User: The target is Armadillo repeat-containing protein 8 from rosids.

Target sequence: MPTSASTHRPEDLLTRLRSANADADAKLKALREVKNQIIGNRTKKLSYIKLGAVPAVVSVLAATADDCSSVLVQSAAALGSFACGFEAGVQAVLRAGAFPHLLRLLSNSNGKVVSQLI

Starting nanobody, numbered sequentially along its chain: QVQLVESGGGLVQAGDSLTLSCAASGRTSSIDEVGWFRQHPGKEREFVASIDWRTGSTYYADSVKGRFTISRDDVKNMVYLQMNSLKPEDTAVYYCAAIALVYRGGLPSFSLYWGQGTQVTVSS

Advisor: All structures and outcomes here are computed predictions, untested by experiment.

User: In the first round, how does S50→Y/P108→V affect recognition? Binder S50 in CDR2 grazes target L103. Binder P108 in CDR3 rests on target G85, F86 and V90, with a backbone hydrogen bond to G85.

Advisor: Predicted recognition suffers, so the starting design remains our template. The variant has no reliable pose from which to read contacts. Losing proline may loosen the loop, or tyrosine may crowd the interface.

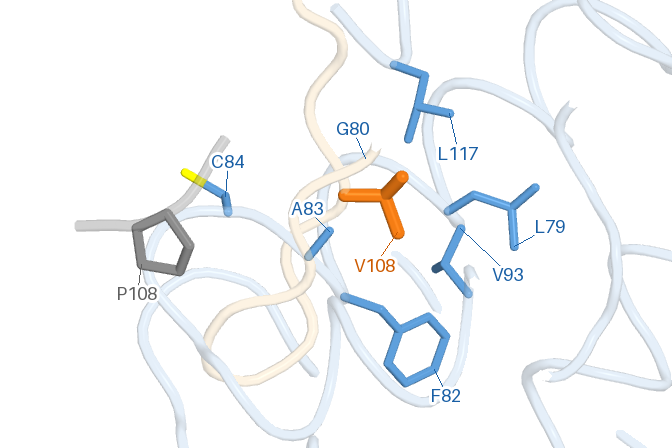
P108→V laid onto the template's pose near target A83 and V93, with the old side chain gray, the new one orange and target residues blue. Dashes in these pictures mark polar contacts in a single prediction; the text goes by what most predictions agree on, which may be fewer bonds.

User: Were the binder to carry R54→Y/L107→F, how would it fare? Its R54 in CDR2 brushes target L94, and its L107 in CDR3 lies against target G85.

Advisor: Likely worse than the template. Its placement is uncertain, so contacts cannot tell us which aromatic ring is unwelcome.

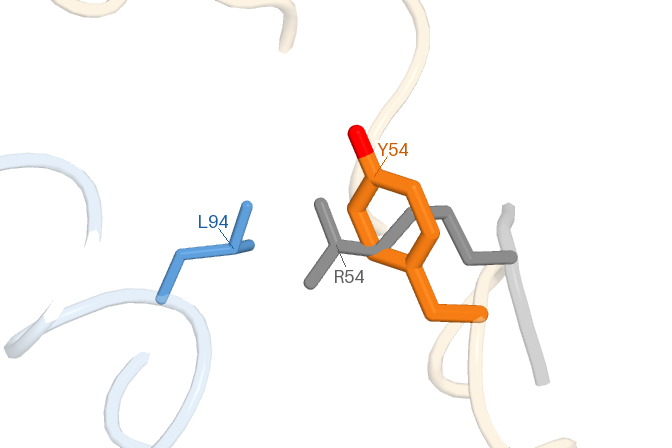
R54→Y beside target L94.

User: Would E33→H/S111→A make a stronger or weaker candidate? Binder E33 in CDR1 meets target F99, P100 and L103, while binder S111 in CDR3 just reaches target I118.

Advisor: Stronger, the prediction suggests, and this becomes the template. Both new residues keep the same partners. Histidine plausibly suits that nonpolar patch better than a charged glutamate, though the alanine may also contribute.

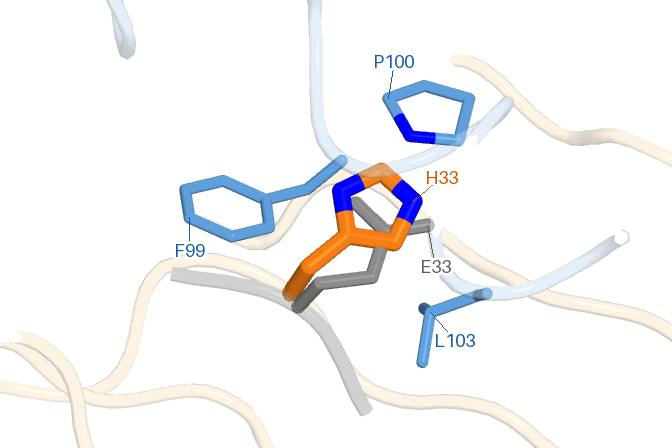
E33→H with target F99, P100 and L103.

User: What does I99→L/L112→Y in CDR3 do to recognition? In the template, I99 touches target F99 and L103, and L112 touches target L106 and I118.

Advisor: Predicted recognition suffers badly, and no dependable pose emerges. Leucine's different branching or tyrosine's bulk may fit this hydrophobic surface poorly, but their effects cannot be separated.

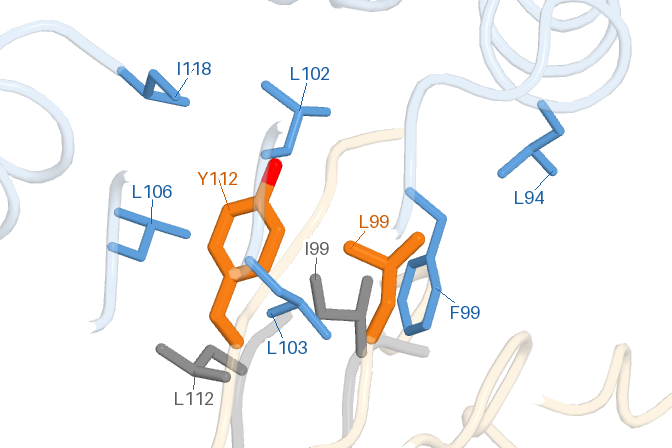
I99→L/L112→Y near target F99, L103, L106 and I118.

User: How would R54→K/L107→I fare? Binder R54 still skims target L94, and binder L107 sits against target G85.

Advisor: Likely on par with the template, which stays. Binder K54 has no steady partner, I107 only grazes target G85, and binder P108 loses its contact with target F86. These peripheral contacts seem to matter little.

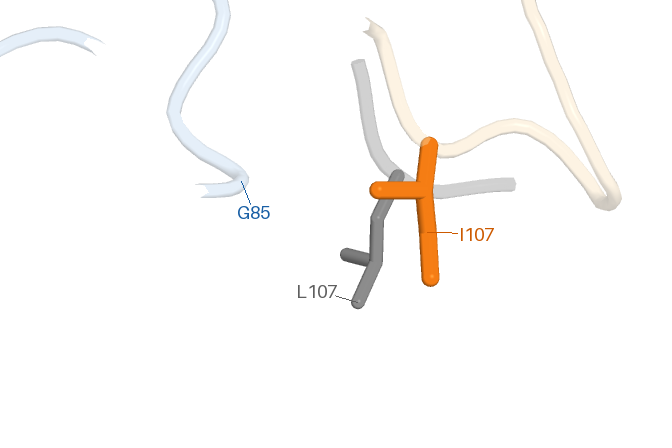
L107→I beside target G85.

User: Is I99→W alone a stronger or weaker candidate? The binder's isoleucine nestles against target F99 and L103.

Advisor: Much weaker, by prediction, with no trustworthy placement. Tryptophan is hydrophobic too, so the likely trouble is size: its double ring may hold the two surfaces apart.

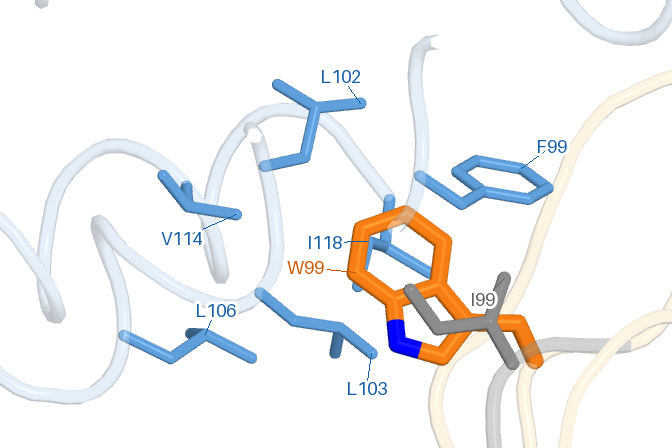
I99→W among target F99, L103, L106 and I118.

User: Could you help me understand the effect of L101→S/Y103→R in CDR3? Binder L101 contacts target V90, and binder Y103 hydrogen-bonds to target E87.

Advisor: Predicted recognition looks essentially the same, and the template is kept. Binder R103 forms a salt bridge with target E87, but S101 has no stable contact. Binder P108 also loses target V90, and binder F110 loses target L117. The charge pair may offset the lost packing.

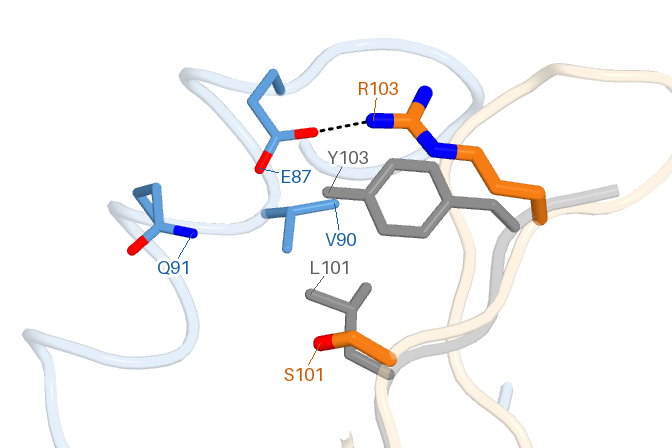
L101→S/Y103→R with target E87, V90 and Q91.

User: Suppose the binder carries P108→L/F110→M. Its P108 holds target G85, F86 and V90, while its F110, also in CDR3, spans target V90, V93, L94, F99 and L117.

Advisor: It likely fares far worse than the template, and cannot be placed with confidence. A rigid proline and a broad aromatic ring both give way to flexible side chains, and either loss could undermine the loop's fit.

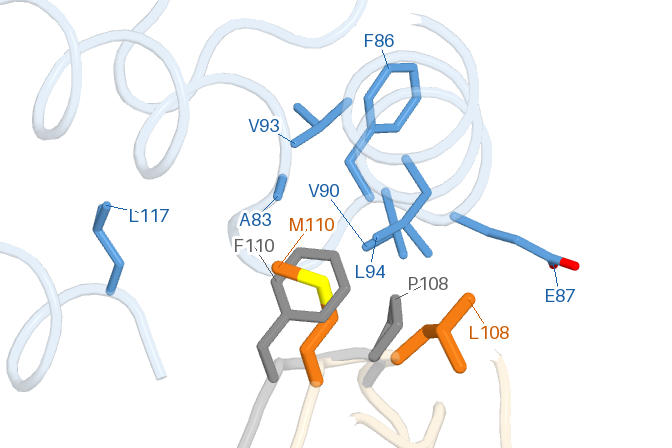
P108→L/F110→M near target F86, V90, V93 and L94.

User: Would P108→F by itself be stronger or weaker? It replaces the proline that touches target F86 and V90 and shares a backbone hydrogen bond with target G85.

Advisor: Far weaker, in the prediction, again without a reliable pose. This isolates binder position 108. Since every replacement so far is hydrophobic, I infer that proline's compact ring is what counts, perhaps by shaping the backbone for that hydrogen bond.

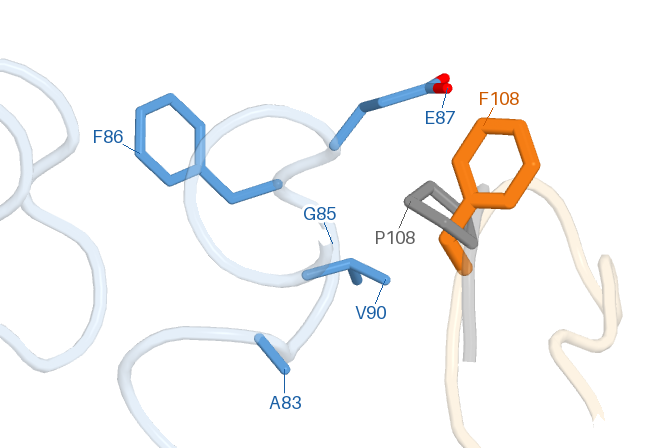
P108→F with target G85, F86 and V90.

User: How does S50→I affect recognition? The binder's serine makes only glancing contact with target L103.

Advisor: Modelled recognition suffers. Binder I50 reaches target P100 and L103, and binder E46 gains target S107, but binder H33 loses target P100 and binder F110 loses target L117. The larger side chain may displace its neighbours, which would also fit the earlier tyrosine variant.

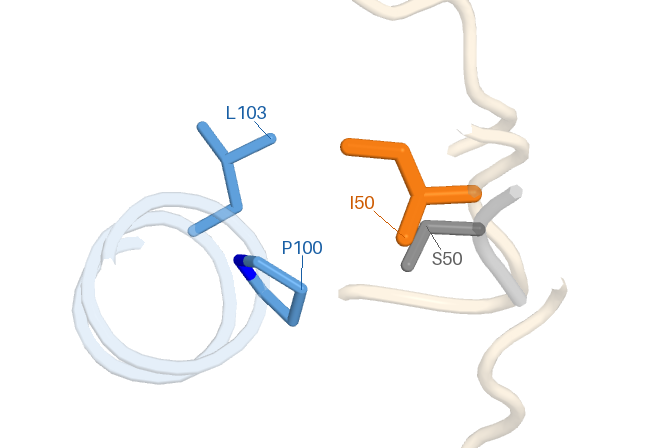
S50→I beside target P100 and L103.

User: Were the binder to carry D32→W in CDR1, where its aspartate leans on target L94, how would it compare?

Advisor: Likely far worse than the template. There is no dependable pose to inspect, but tryptophan may simply be too large for this spot.

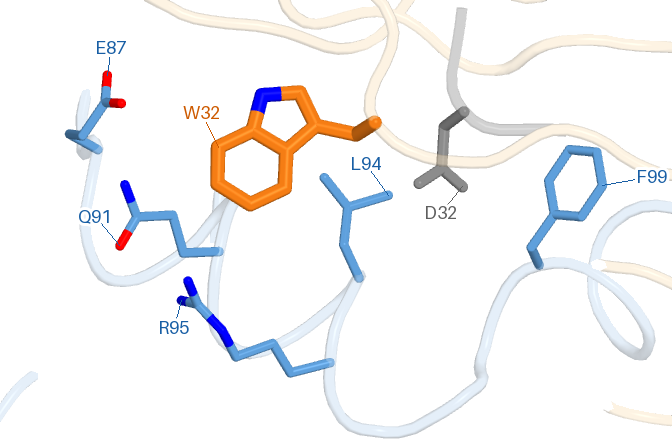
D32→W near target Q91, L94 and R95.

User: And is D32→M, at that same contact with target L94, stronger or weaker?

Advisor: Weaker, the prediction suggests. Binder M32 still meets target L94, while binder F110 loses target L117. Hydrophobicity alone seems insufficient here, and a long side chain may disturb nearby packing.

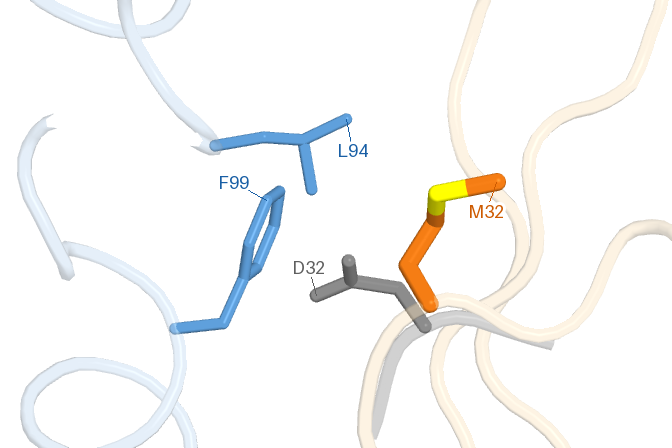
D32→M with target L94 and F99.

User: What happens to recognition with D32→V/H33→Y? Binder D32 touches target L94, and binder H33 covers target F99, P100 and L103.

Advisor: Predicted recognition improves, making this the new template. Binder V32 keeps target L94, and binder Y33 lies against target L94, F99 and P100. Valine may offer nonpolar contact without the reach of methionine or tryptophan, while tyrosine offers a broader ring. Neither substitution can take the credit alone.

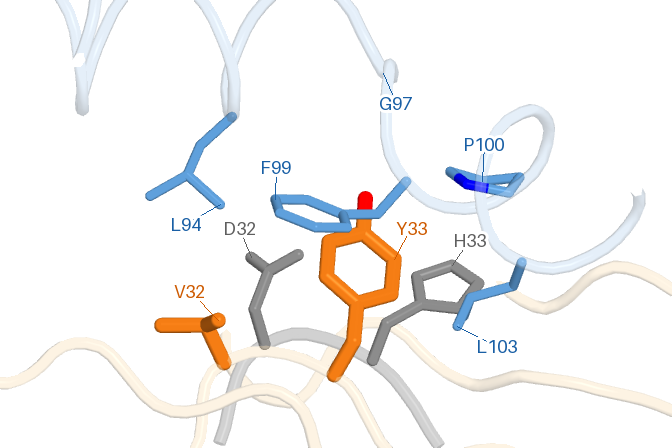
D32→V/H33→Y with target L94, F99, P100 and L103.

User: How would Y33→F/Y103→E fare? Binder Y33 now rests on target L94, F99 and P100, and binder Y103 hydrogen-bonds to target E87.

Advisor: Likely far worse than the template. The binder adopts a different pose, with its F33 on target V90, V93, L94 and F99 and its E103 lacking a steady partner. Repulsion from target E87 is a plausible cause, though losing the hydroxyl at binder position 33 may matter too.

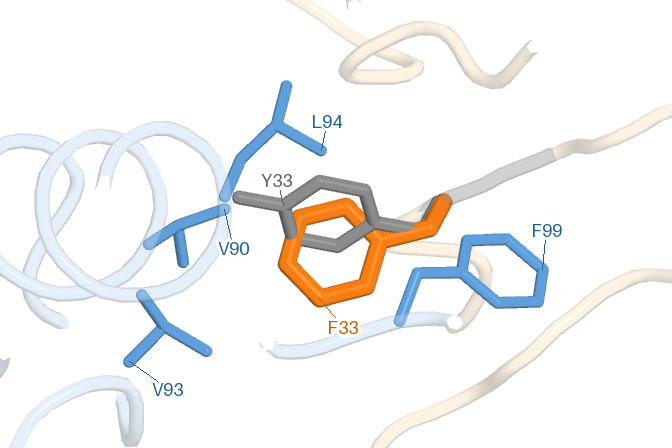
Y33→F, with the template laid onto the variant's pose, near target V90, V93, L94 and F99.

User: Would Y59→H/L112→F be stronger or weaker? Binder Y59 in CDR2 contacts target P100, and binder L112 contacts target I118.

Advisor: Weaker, as modelled. Binder H59 retains target P100, binder F112 reaches target L106, V114 and I118, and binder Y103 adds packing against target E87. The contacts do not explain the decline.

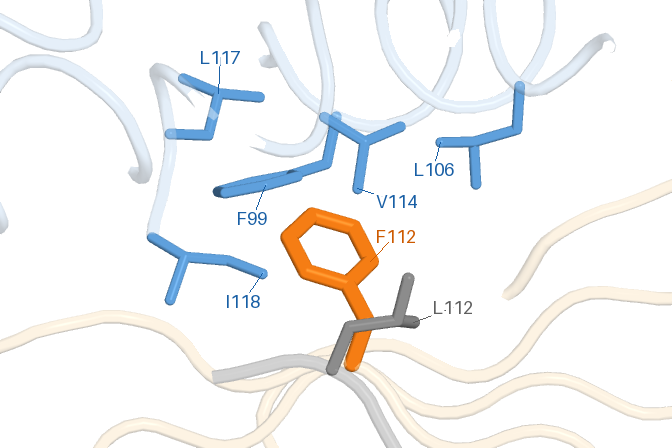
L112→F among target L106, V114 and I118.

User: I wonder how I99→V affects recognition, given that the binder's isoleucine touches target F99 and L103.

Advisor: Predicted recognition improves, and the substitution joins the template. Binder V99 keeps only target F99, while binder Y103 and P108 both gain packing against target E87. Valine keeps isoleucine's branching near the backbone but is a carbon smaller, which may let CDR3 settle more snugly. That would fit the poor showing of the leucine and tryptophan variants.

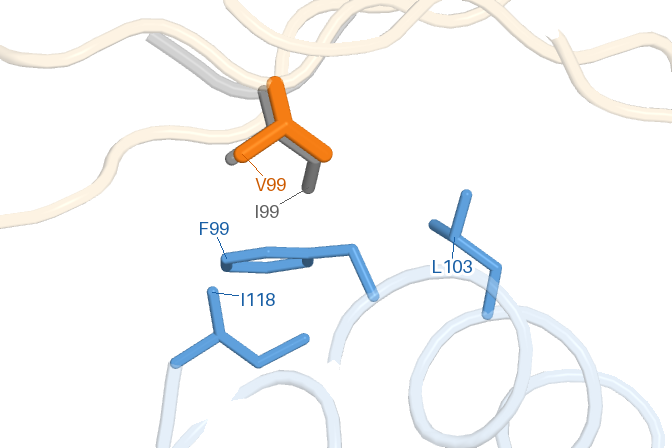
I99→V with target F99, L103 and I118.

User: Were the binder to carry Y33→M/L101→M, how would it do? Its Y33 sits on target F99 and P100, and its L101 on target V90.

Advisor: Likely worse than the template. The methionines keep those partners, and binder M33 and V99 both gain target L103. Binder L112 gains target I118, while binder F110 trades target A83 for L117. These contacts offer no clear explanation, though flexible methionines may cost more to hold in place.

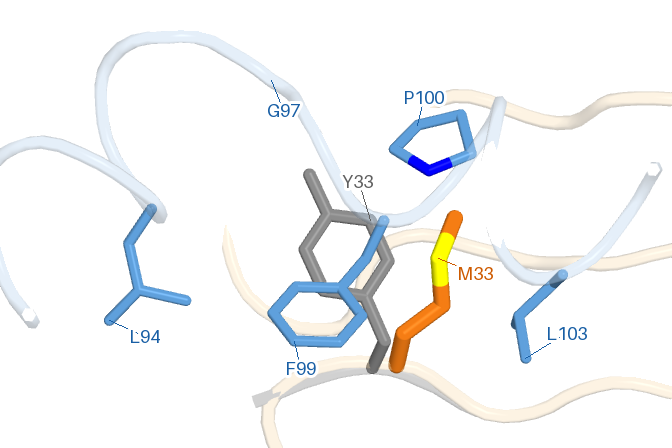
Y33→M near target F99, P100 and L103.

User: Which design is best overall?

Advisor: The template carrying D32→V/E33→Y/I99→V/S111→A, which is predicted to be far better than the start and has a confidently modelled interface.

Final sequence: QVQLVESGGGLVQAGDSLTLSCAASGRTSSIVYVGWFRQHPGKEREFVASIDWRTGSTYYADSVKGRFTISRDDVKNMVYLQMNSLKPEDTAVYYCAAVALVYRGGLPSFALYWGQGTQVTVSS

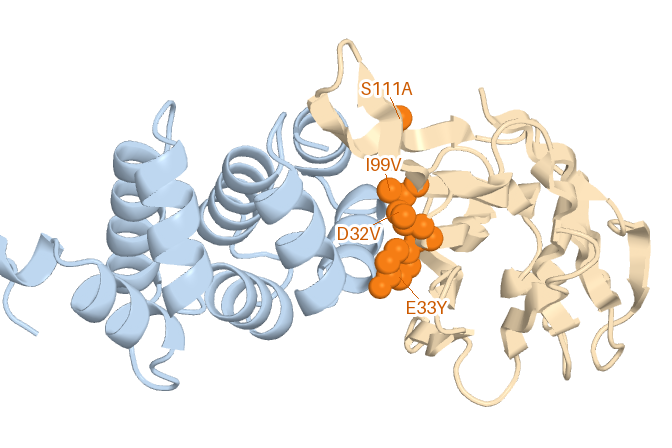
The final complex, with the target pale blue, the binder pale orange and the side chains of D32→V/E33→Y/I99→V/S111→A as orange spheres.

User: What does this target want from a binder?

Advisor: The predictions favor a close fit to a largely hydrophobic, helical surface and its adjoining loop. In CDR3, they favor proline at 108, whose backbone bonds to target G85, and compact valine at 99 against target F99. Binder F110 spreads its ring over target A83, V90, V93, L94 and F99 and appears worth keeping. The binder's framework F37 and F47 cover the area around target L103, with F47 making a backbone hydrogen bond to target S107, although no round tests them.

On the evidence of paired substitutions, the predictions favor a short nonpolar residue at binder position 32 against target L94, and tyrosine at 33 against target F99 and P100. Binder position 103 seems to suit a hydrogen-bond donor or positive charge facing target E87.

They disfavor replacing binder P108, enlarging binder positions 50 or 99, and placing long or bulky side chains at 32. Less certainly, they disfavor an acid at 103 or an aromatic ring at 112. Shape appears to count for more than added contact, since several variants touch more of the target yet are predicted to fare worse.